How does a small protein grip a surface where exposed hydrocarbon lies among long, flexible, charged side chains, all well solvated by water? That was the problem posed by an arginine-rich site on toxin Y4kP from Hyphomicrobiales, and the binder was a nanobody. None of what follows was measured: structures and binding effects alike were computational predictions.

The target sequence: MSDRRIRWTLRALRRLDEIGAHIEQDNPAAAARVISRIVSAADMLVEQPAIGRVGRIKGTREAVLSDISYIIAYRVGRDIEILTIIHTSRRWPSAL

The starting nanobody: EVQLVESGGGLVQAGGSLRLSCVASGIGSDGLFDAWYRQPPGNERDWVATIDDTRTDYADSVKGRFTVSRDNAKNTLYLQMNSLEPEDTATYYCWDIDTDIWGQGTLVTVSS

Modelled complex:
């Protein structure tokens, strides 16, 4: 297997923190589950980098996590680069 | 509420330069995962440039002439356009992936 790794951009880390903090206001246990789910899905991209659809930004892909209503926007190169995390049903950004 | 406002367009002679700005309101300092697109008159919207935390990418037609940059403290995306050609005439748009919002556009007209 390749030496491919997950690289989290600063933007993606900030989005992950924002998502966790937003959910935690009402349900800390759900926040932990959602964050864990997103991180696990990102890790899986190492093994299945083409599983996401062609992304809206040229050269990127999007893994849709329909069970929790989030999308991982990522780039496949030498490493898997996690670019941002988006809420599908428009909450903030996740509100949109 | 998030809004994107492009500015800096205008009429310029071929060989000239313009700097476009896209200002985001209602979002945080890192809110733009930033792409510029352009729509020439009567044509579809074409990708121009993308900037993220780690790299910039450009369409072949603008490579070497256009430079995208960001000022996160001002929530502003810039497109520096040098050596403009009549083929660069278009309405220029910025776009934010996190919110899926487009700006209203700024018209650039390059005369020969």
């Amino acid at each position: 297997m390749s030496d491919r790794r997950i690289r989290w951009t600063l933007r993606a880390l900030r989005r992950l923190d924002e998502i966790g903090a937003h959910i935690e206001q009402d349900n800390p246990a759900a926040a932990a589950r959602v964050i864990s789910r997103i991180v696990s899905a990102a890790d899986m991209l190492v093994e299945q980098p083409a599983i996401g659809r062609v992304g809206r930004i040229k050269g990127t892909r999007e893994a849709v996590l329909s069970d929790i209503s989030y999308i991982i926007a990522y780039r496949v190169g030498r490493d898997i680069e996690i670019l941002t995390i988006i809420h599908t049903s428009r909450r903030w950004p996740s509100a949109l | 509420e998030v809004q994107l406002v492009e500015s800096g367009g205008g009429l310029v002679q071929a060989g000239g330069s313009l700097r476009l700005s896209c200002v985001a309101s209602g979002i945080g300092s890192d809110g733009l995962f930033d792409a510029w697109y352009r729509q020439p008159p009567g044509n579809e919207r074409d990708w121009v440039a993308t900037i993220d935390d780690t790299r910039t990418d450009y369409a072949d037609s603008v490579k070497g002439r256009f430079t995208v940059s960001r000022d996160n403290a001002k929530n502003t995306l810039y497109l520096q356009m040098n050596s403009l050609e009549p083929e660069d005439t278009a309405t220029y748009y910025c776009w934010d992936i996190d919110t899926d919002i487009w700006g209203q556009g700024t018209l650039v007209t390059v005369s020969s």

Residues were numbered sequentially along each chain, not by an antibody scheme.

## Mutant 1: D98K

The starting nanobody could not be placed reliably on the toxin, so its CDR3 residue Asp98 had no known partners. Reversing that charge with lysine was expected to hurt. Placement stayed uncertain, though repulsion from the target's arginines was a plausible cause.

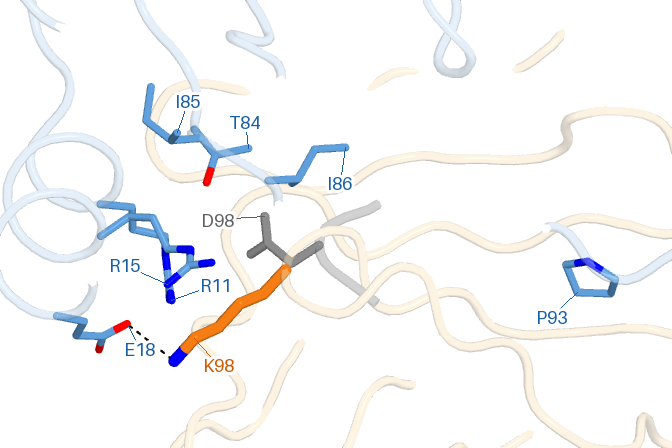
D98K is shown with target Arg11 and Arg15, the old side chain gray, the new one orange and target residues blue. Each close-up shows one of several predicted models, with close polar atoms joined by dashes; the text goes by what most predictions agree on, which may be fewer bonds.

## Mutant 2: L32Q+T54K+D98A

Next came one substitution in each CDR, all at positions without assignable contacts. The mutant underperformed the start in silico. It had no dependable binding mode either, and its extra positive charge could only be suspected.

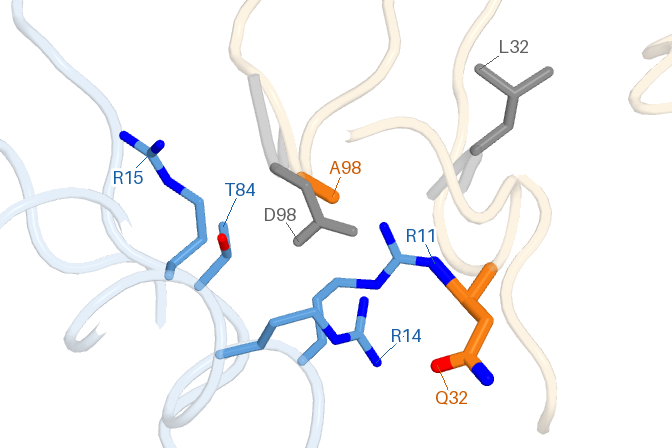
D98A and L32Q appear with target Arg11, Arg14 and Arg15, the old binder overlaid on the new pose.

## Mutant 3: T54S

Serine removed a methyl group from CDR2's Thr54, whose partners were unknown. The prediction was essentially unchanged. The complex remained ill-defined, and threonine stayed.

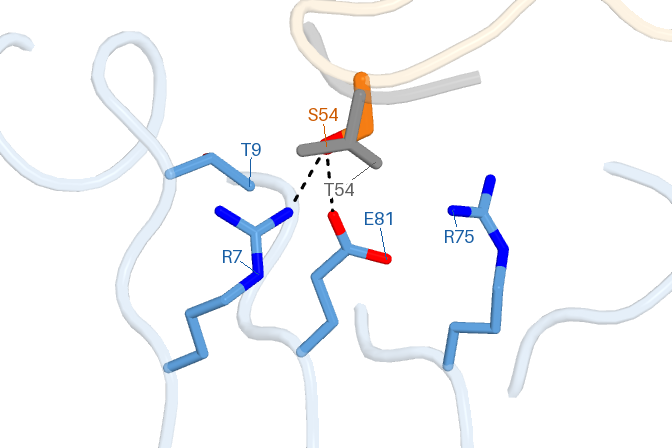
T54S is shown with target Arg7, Thr9, Arg75 and Glu81.

## Mutant 4: D30P+F33L+T54G

Still without defined contacts, CDR1 traded an acid for proline and a ring for leucine, while CDR2 took a flexible glycine. Together these were expected to hurt. No trustworthy structure emerged to say why.

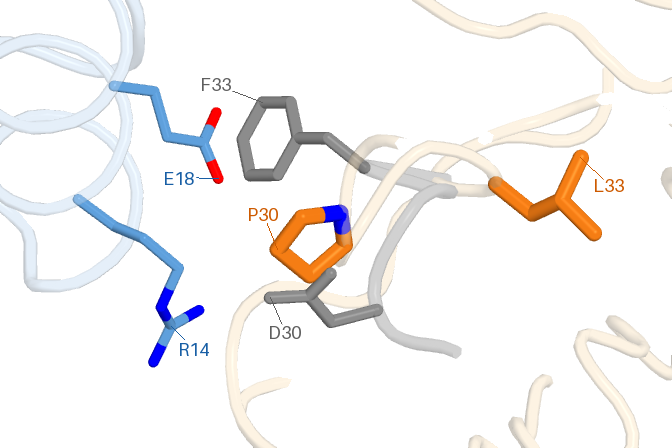
D30P and F33L appear with target Arg14 and Glu18, the old binder overlaid on the new pose.

## Mutant 5: L32Y+I97L+D98E

Again from the unplaced start, CDR1 gained a tyrosine, while CDR3 received a differently branched hydrocarbon and a longer acid. This mutant outperformed the start in silico and became the current lead.

Now there was an interface to read. The binder's Glu98 formed salt bridges with target Arg11 and Arg15 and a hydrogen bond to Thr84. Its Leu97 rested against target Ile57 and Ile86, and its Tyr32 grazed target Arg11. Charge pairing beside a hydrophobic contact probably anchored CDR3, although no single substitution could be credited.

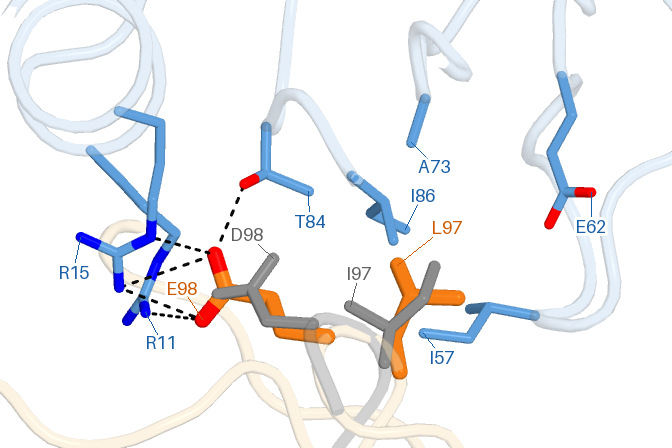
D98E and I97L are shown with target Arg11, Arg15, Ile57, Thr84 and Ile86.

## Mutant 6: F33M+D53E

CDR1's Phe33 lay against target Ile57 and Leu83, and CDR2's Asp53 paired with target Arg11. Replacing them with methionine and glutamate was expected to help, and both entered the current lead.

The nanobody shifted. Its Met33 had no stable partner, while its Glu53 touched target Thr9 and Leu10 and hydrogen-bonded to the backbone of Leu10 and Arg11. Binder Asp34 now paired with Arg11 and met target Ile57. These gains apparently outweighed two costs: binder Tyr37 lost a hydrogen bond to the backbone of target Arg56, and binder Asp52 approached target Glu81.

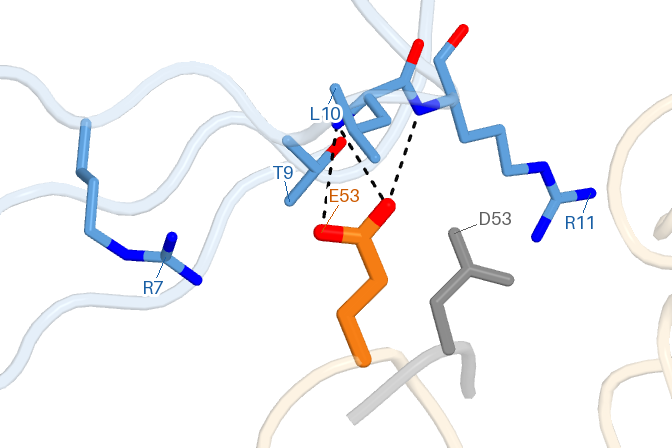
D53E is shown with target Thr9, Leu10 and Arg11.

## Mutant 7: R55D

CDR2's Arg55 leaned on target Arg75, positive against positive. With aspartate there, the mutant underperformed in silico. The short acid scarcely reached Arg75, suggesting that the arginines' contact had been worth more than a reversed charge.

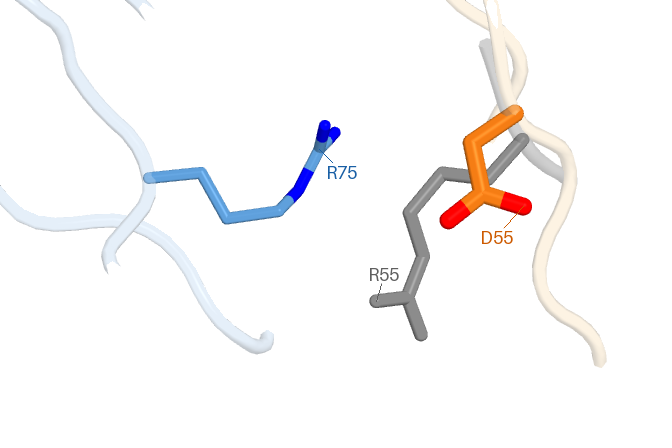
R55D is shown with target Arg75.

## Mutant 8: T50W

Thr50 in CDR2 touched target Ile57. Enlarging it to tryptophan was expected to hurt. The ring kept that contact and binder Tyr32 gained a hydrogen bond to target Arg14, but binder Asp34 came away from Ile57, perhaps crowded out.

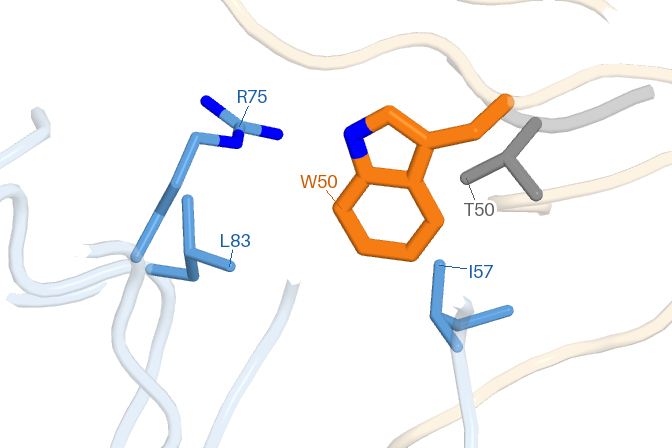
T50W is shown with target Ile57, Arg75 and Leu83.

## Mutant 9: W95L

Leucine replaced CDR3's Trp95, which lay across target Arg56 and Ile57. In silico, the result underperformed the current lead. Leucine only brushed those residues, and the nanobody moved, gaining contacts through its Asp30 and Met33 but losing those of its Asp34. The broad indole had probably steadied the arrangement.

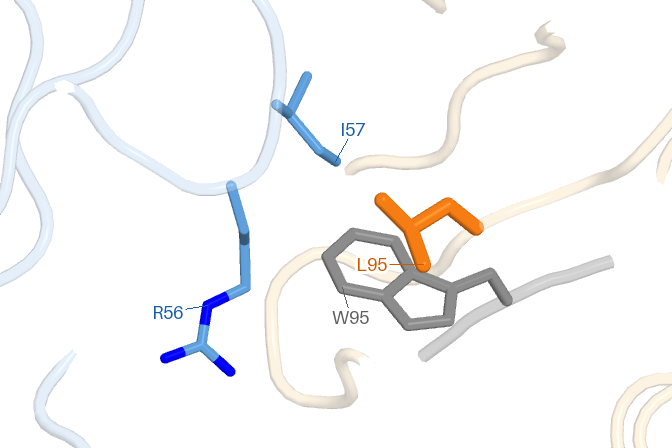
W95L is shown with target Arg56 and Ile57.

## Mutant 10: D52Y

CDR2's Asp52 formed a salt bridge with target Arg75 while sitting near the like-charged Glu81. Tyrosine here was expected to hurt. It reached target Arg11, Ile57 and Leu83, adding hydrogen bonds, yet binder Asp34 left Ile57 and binder Thr54 lost its hydrogen bond to Glu81. The ring may have been too bulky for its neighbors.

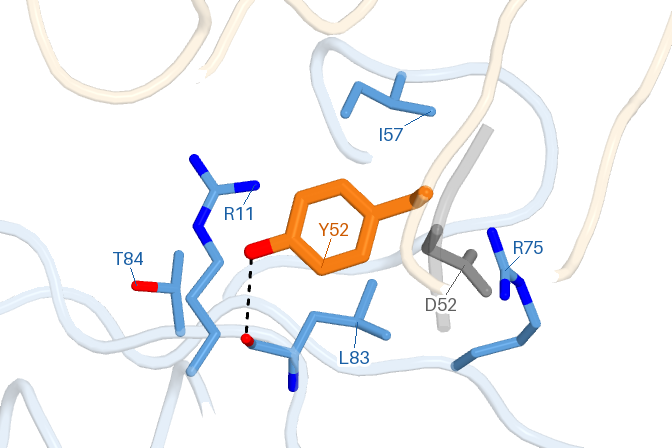
D52Y is shown with target Arg11, Ile57, Arg75 and Leu83.

## Mutant 11: D52A

The same aspartate, near target Arg75 and Glu81, was trimmed to alanine. This mutant underperformed by a wide margin in silico. Alanine hardly met the target, and binder Glu53 lost its hydrogen bond to the backbone of target Arg11. Binder Asp57 picked up Arg75, but that seemingly could not make up for leaving position 52 nearly empty.

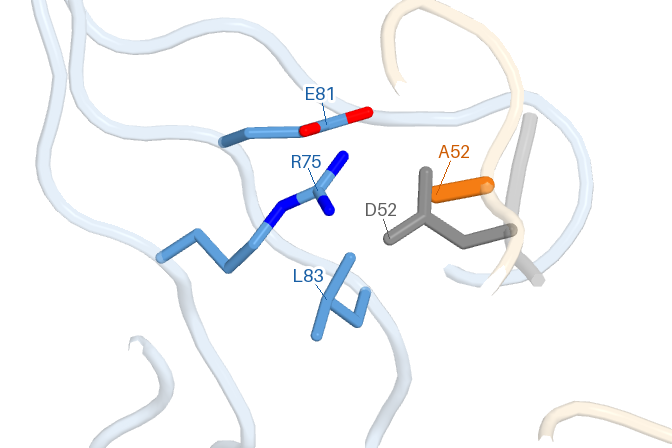
D52A is shown with target Arg75, Glu81 and Leu83.

## Mutant 12: R55W

Binder Arg55, still against target Arg75, became tryptophan. The exchange was expected to hurt. Although the ring maintained contact, binder Asp52 lost its salt bridge to Arg75, so arginine may have suited the local geometry better.

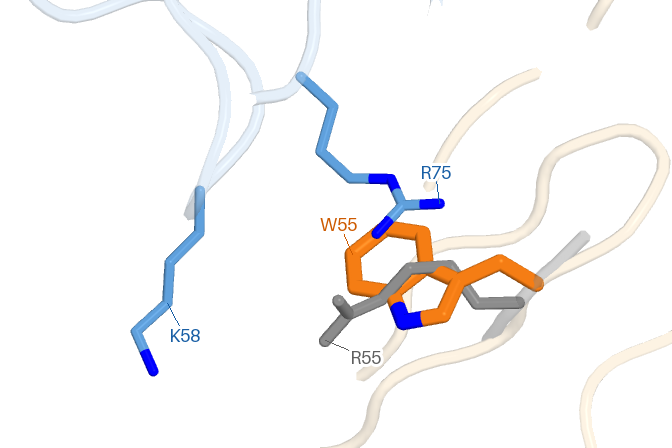
R55W is shown with target Lys58 and Arg75.

## Mutant 13: L97D

CDR3's Leu97 nestled among target Arg56, Ile57 and Ile86. Aspartate in its place was expected to hurt severely. The nanobody could no longer be positioned reliably, plausibly because a carboxylate pays dearly to shed water against isoleucines.

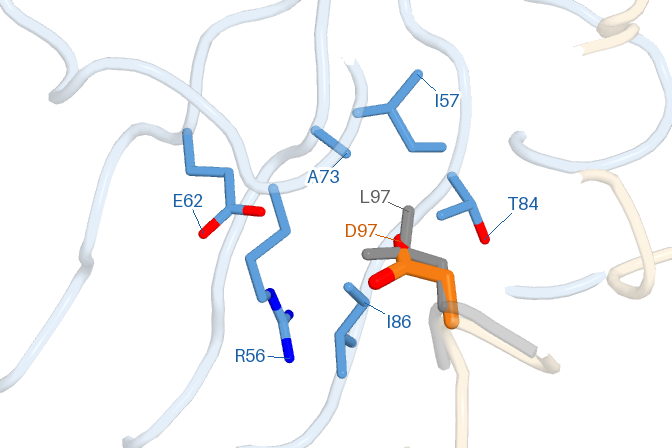
L97D appears with target Arg56, Ile57 and Ile86, the mutant overlaid on the earlier design's pose.

## Mutant 14: D52I

Isoleucine now replaced binder Asp52, removing both its attraction to target Arg75 and its repulsion from Glu81. The mutant outperformed the current lead in silico and took its place.

The new side chain settled against target Ile57 and Leu83, while its backbone hydrogen-bonded to Arg75. Binder Glu53 left target Leu10 for Arg75 and Leu83, nearing Glu81, and binder Trp47 lost touch with target Lys58. Isoleucine likely supplied the packing that alanine lacked without tyrosine's bulk.

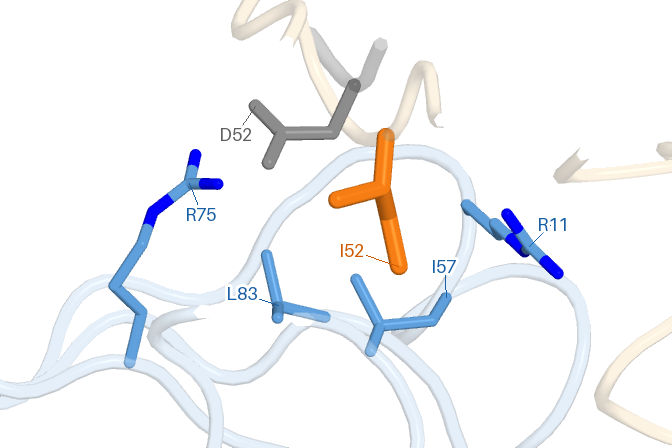
D52I is shown with target Ile57, Arg75 and Leu83.

## Mutant 15: G31M

CDR1's Gly31 only skimmed target Arg15. Methionine there was expected to help and joined the current lead. It made equally faint contact, so the contacts did not explain the gain.

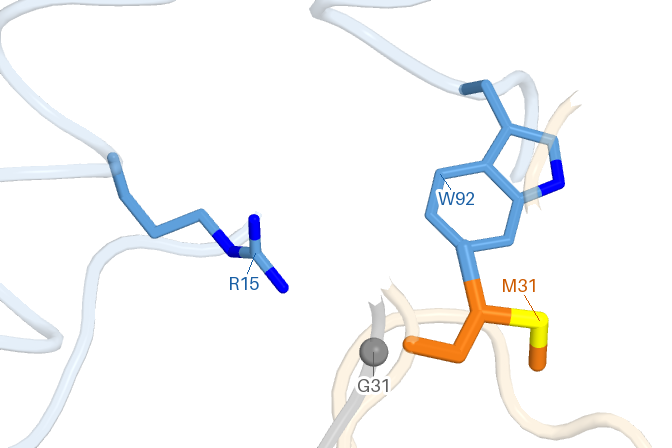
G31M is shown with target Arg15 and Trp92.

## Mutant 16: G28K

Gly28, also in CDR1, lightly touched target Trp92. With lysine there, the mutant roughly matched the current lead in silico. A new contact with target Ser94 apparently added little, and the substitution was not kept.

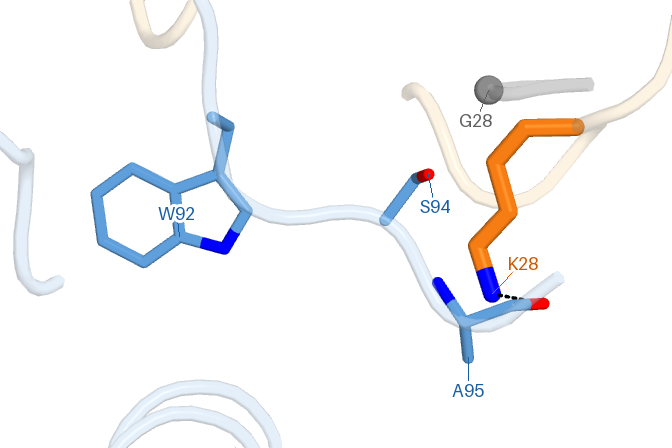
G28K is shown with target Trp92, Ser94 and Ala95.

## What the predictions favored

The best design was mutant 15, carrying G31M+L32Y+F33M+D52I+D53E+I97L+D98E. It far outperformed the start in silico, with a confidently modelled interface.

Its sequence: EVQLVESGGGLVQAGGSLRLSCVASGIGSDMYMDAWYRQPPGNERDWVATIIETRTDYADSVKGRFTVSRDNAKNTLYLQMNSLEPEDTATYYCWDLETDIWGQGTLVTVSS

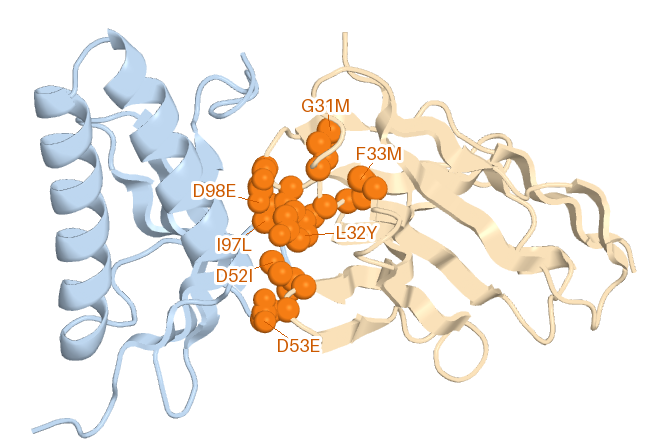
The final complex shows the target in pale blue and the binder in pale orange, with side chains changed from the start as orange spheres.

The predictions favored covering the target's hydrophobic patch of Ile57, Leu83 and Ile86 with well-sized binder side chains: a small threonine at 50, medium aliphatic residues at 52 and 97, and a broad aromatic at 95. Beside that patch, binder acids at 30, 34 and 98 paired with target Arg11 or Arg15, while binder Tyr32 lay against both and hydrogen-bonded to target Arg14. The models also preferred methionine at binder position 31, for unclear reasons, and arginine at 55 despite its like-charged neighbor.

They disfavored lysine at binder position 98, large rings at 50, 52 or 55, and shrinking 95 to leucine. Above all, they penalized alanine at 52 and aspartate at 97: even on this positive surface, an acid was unwelcome where the binder met the hydrophobic patch through CDR3.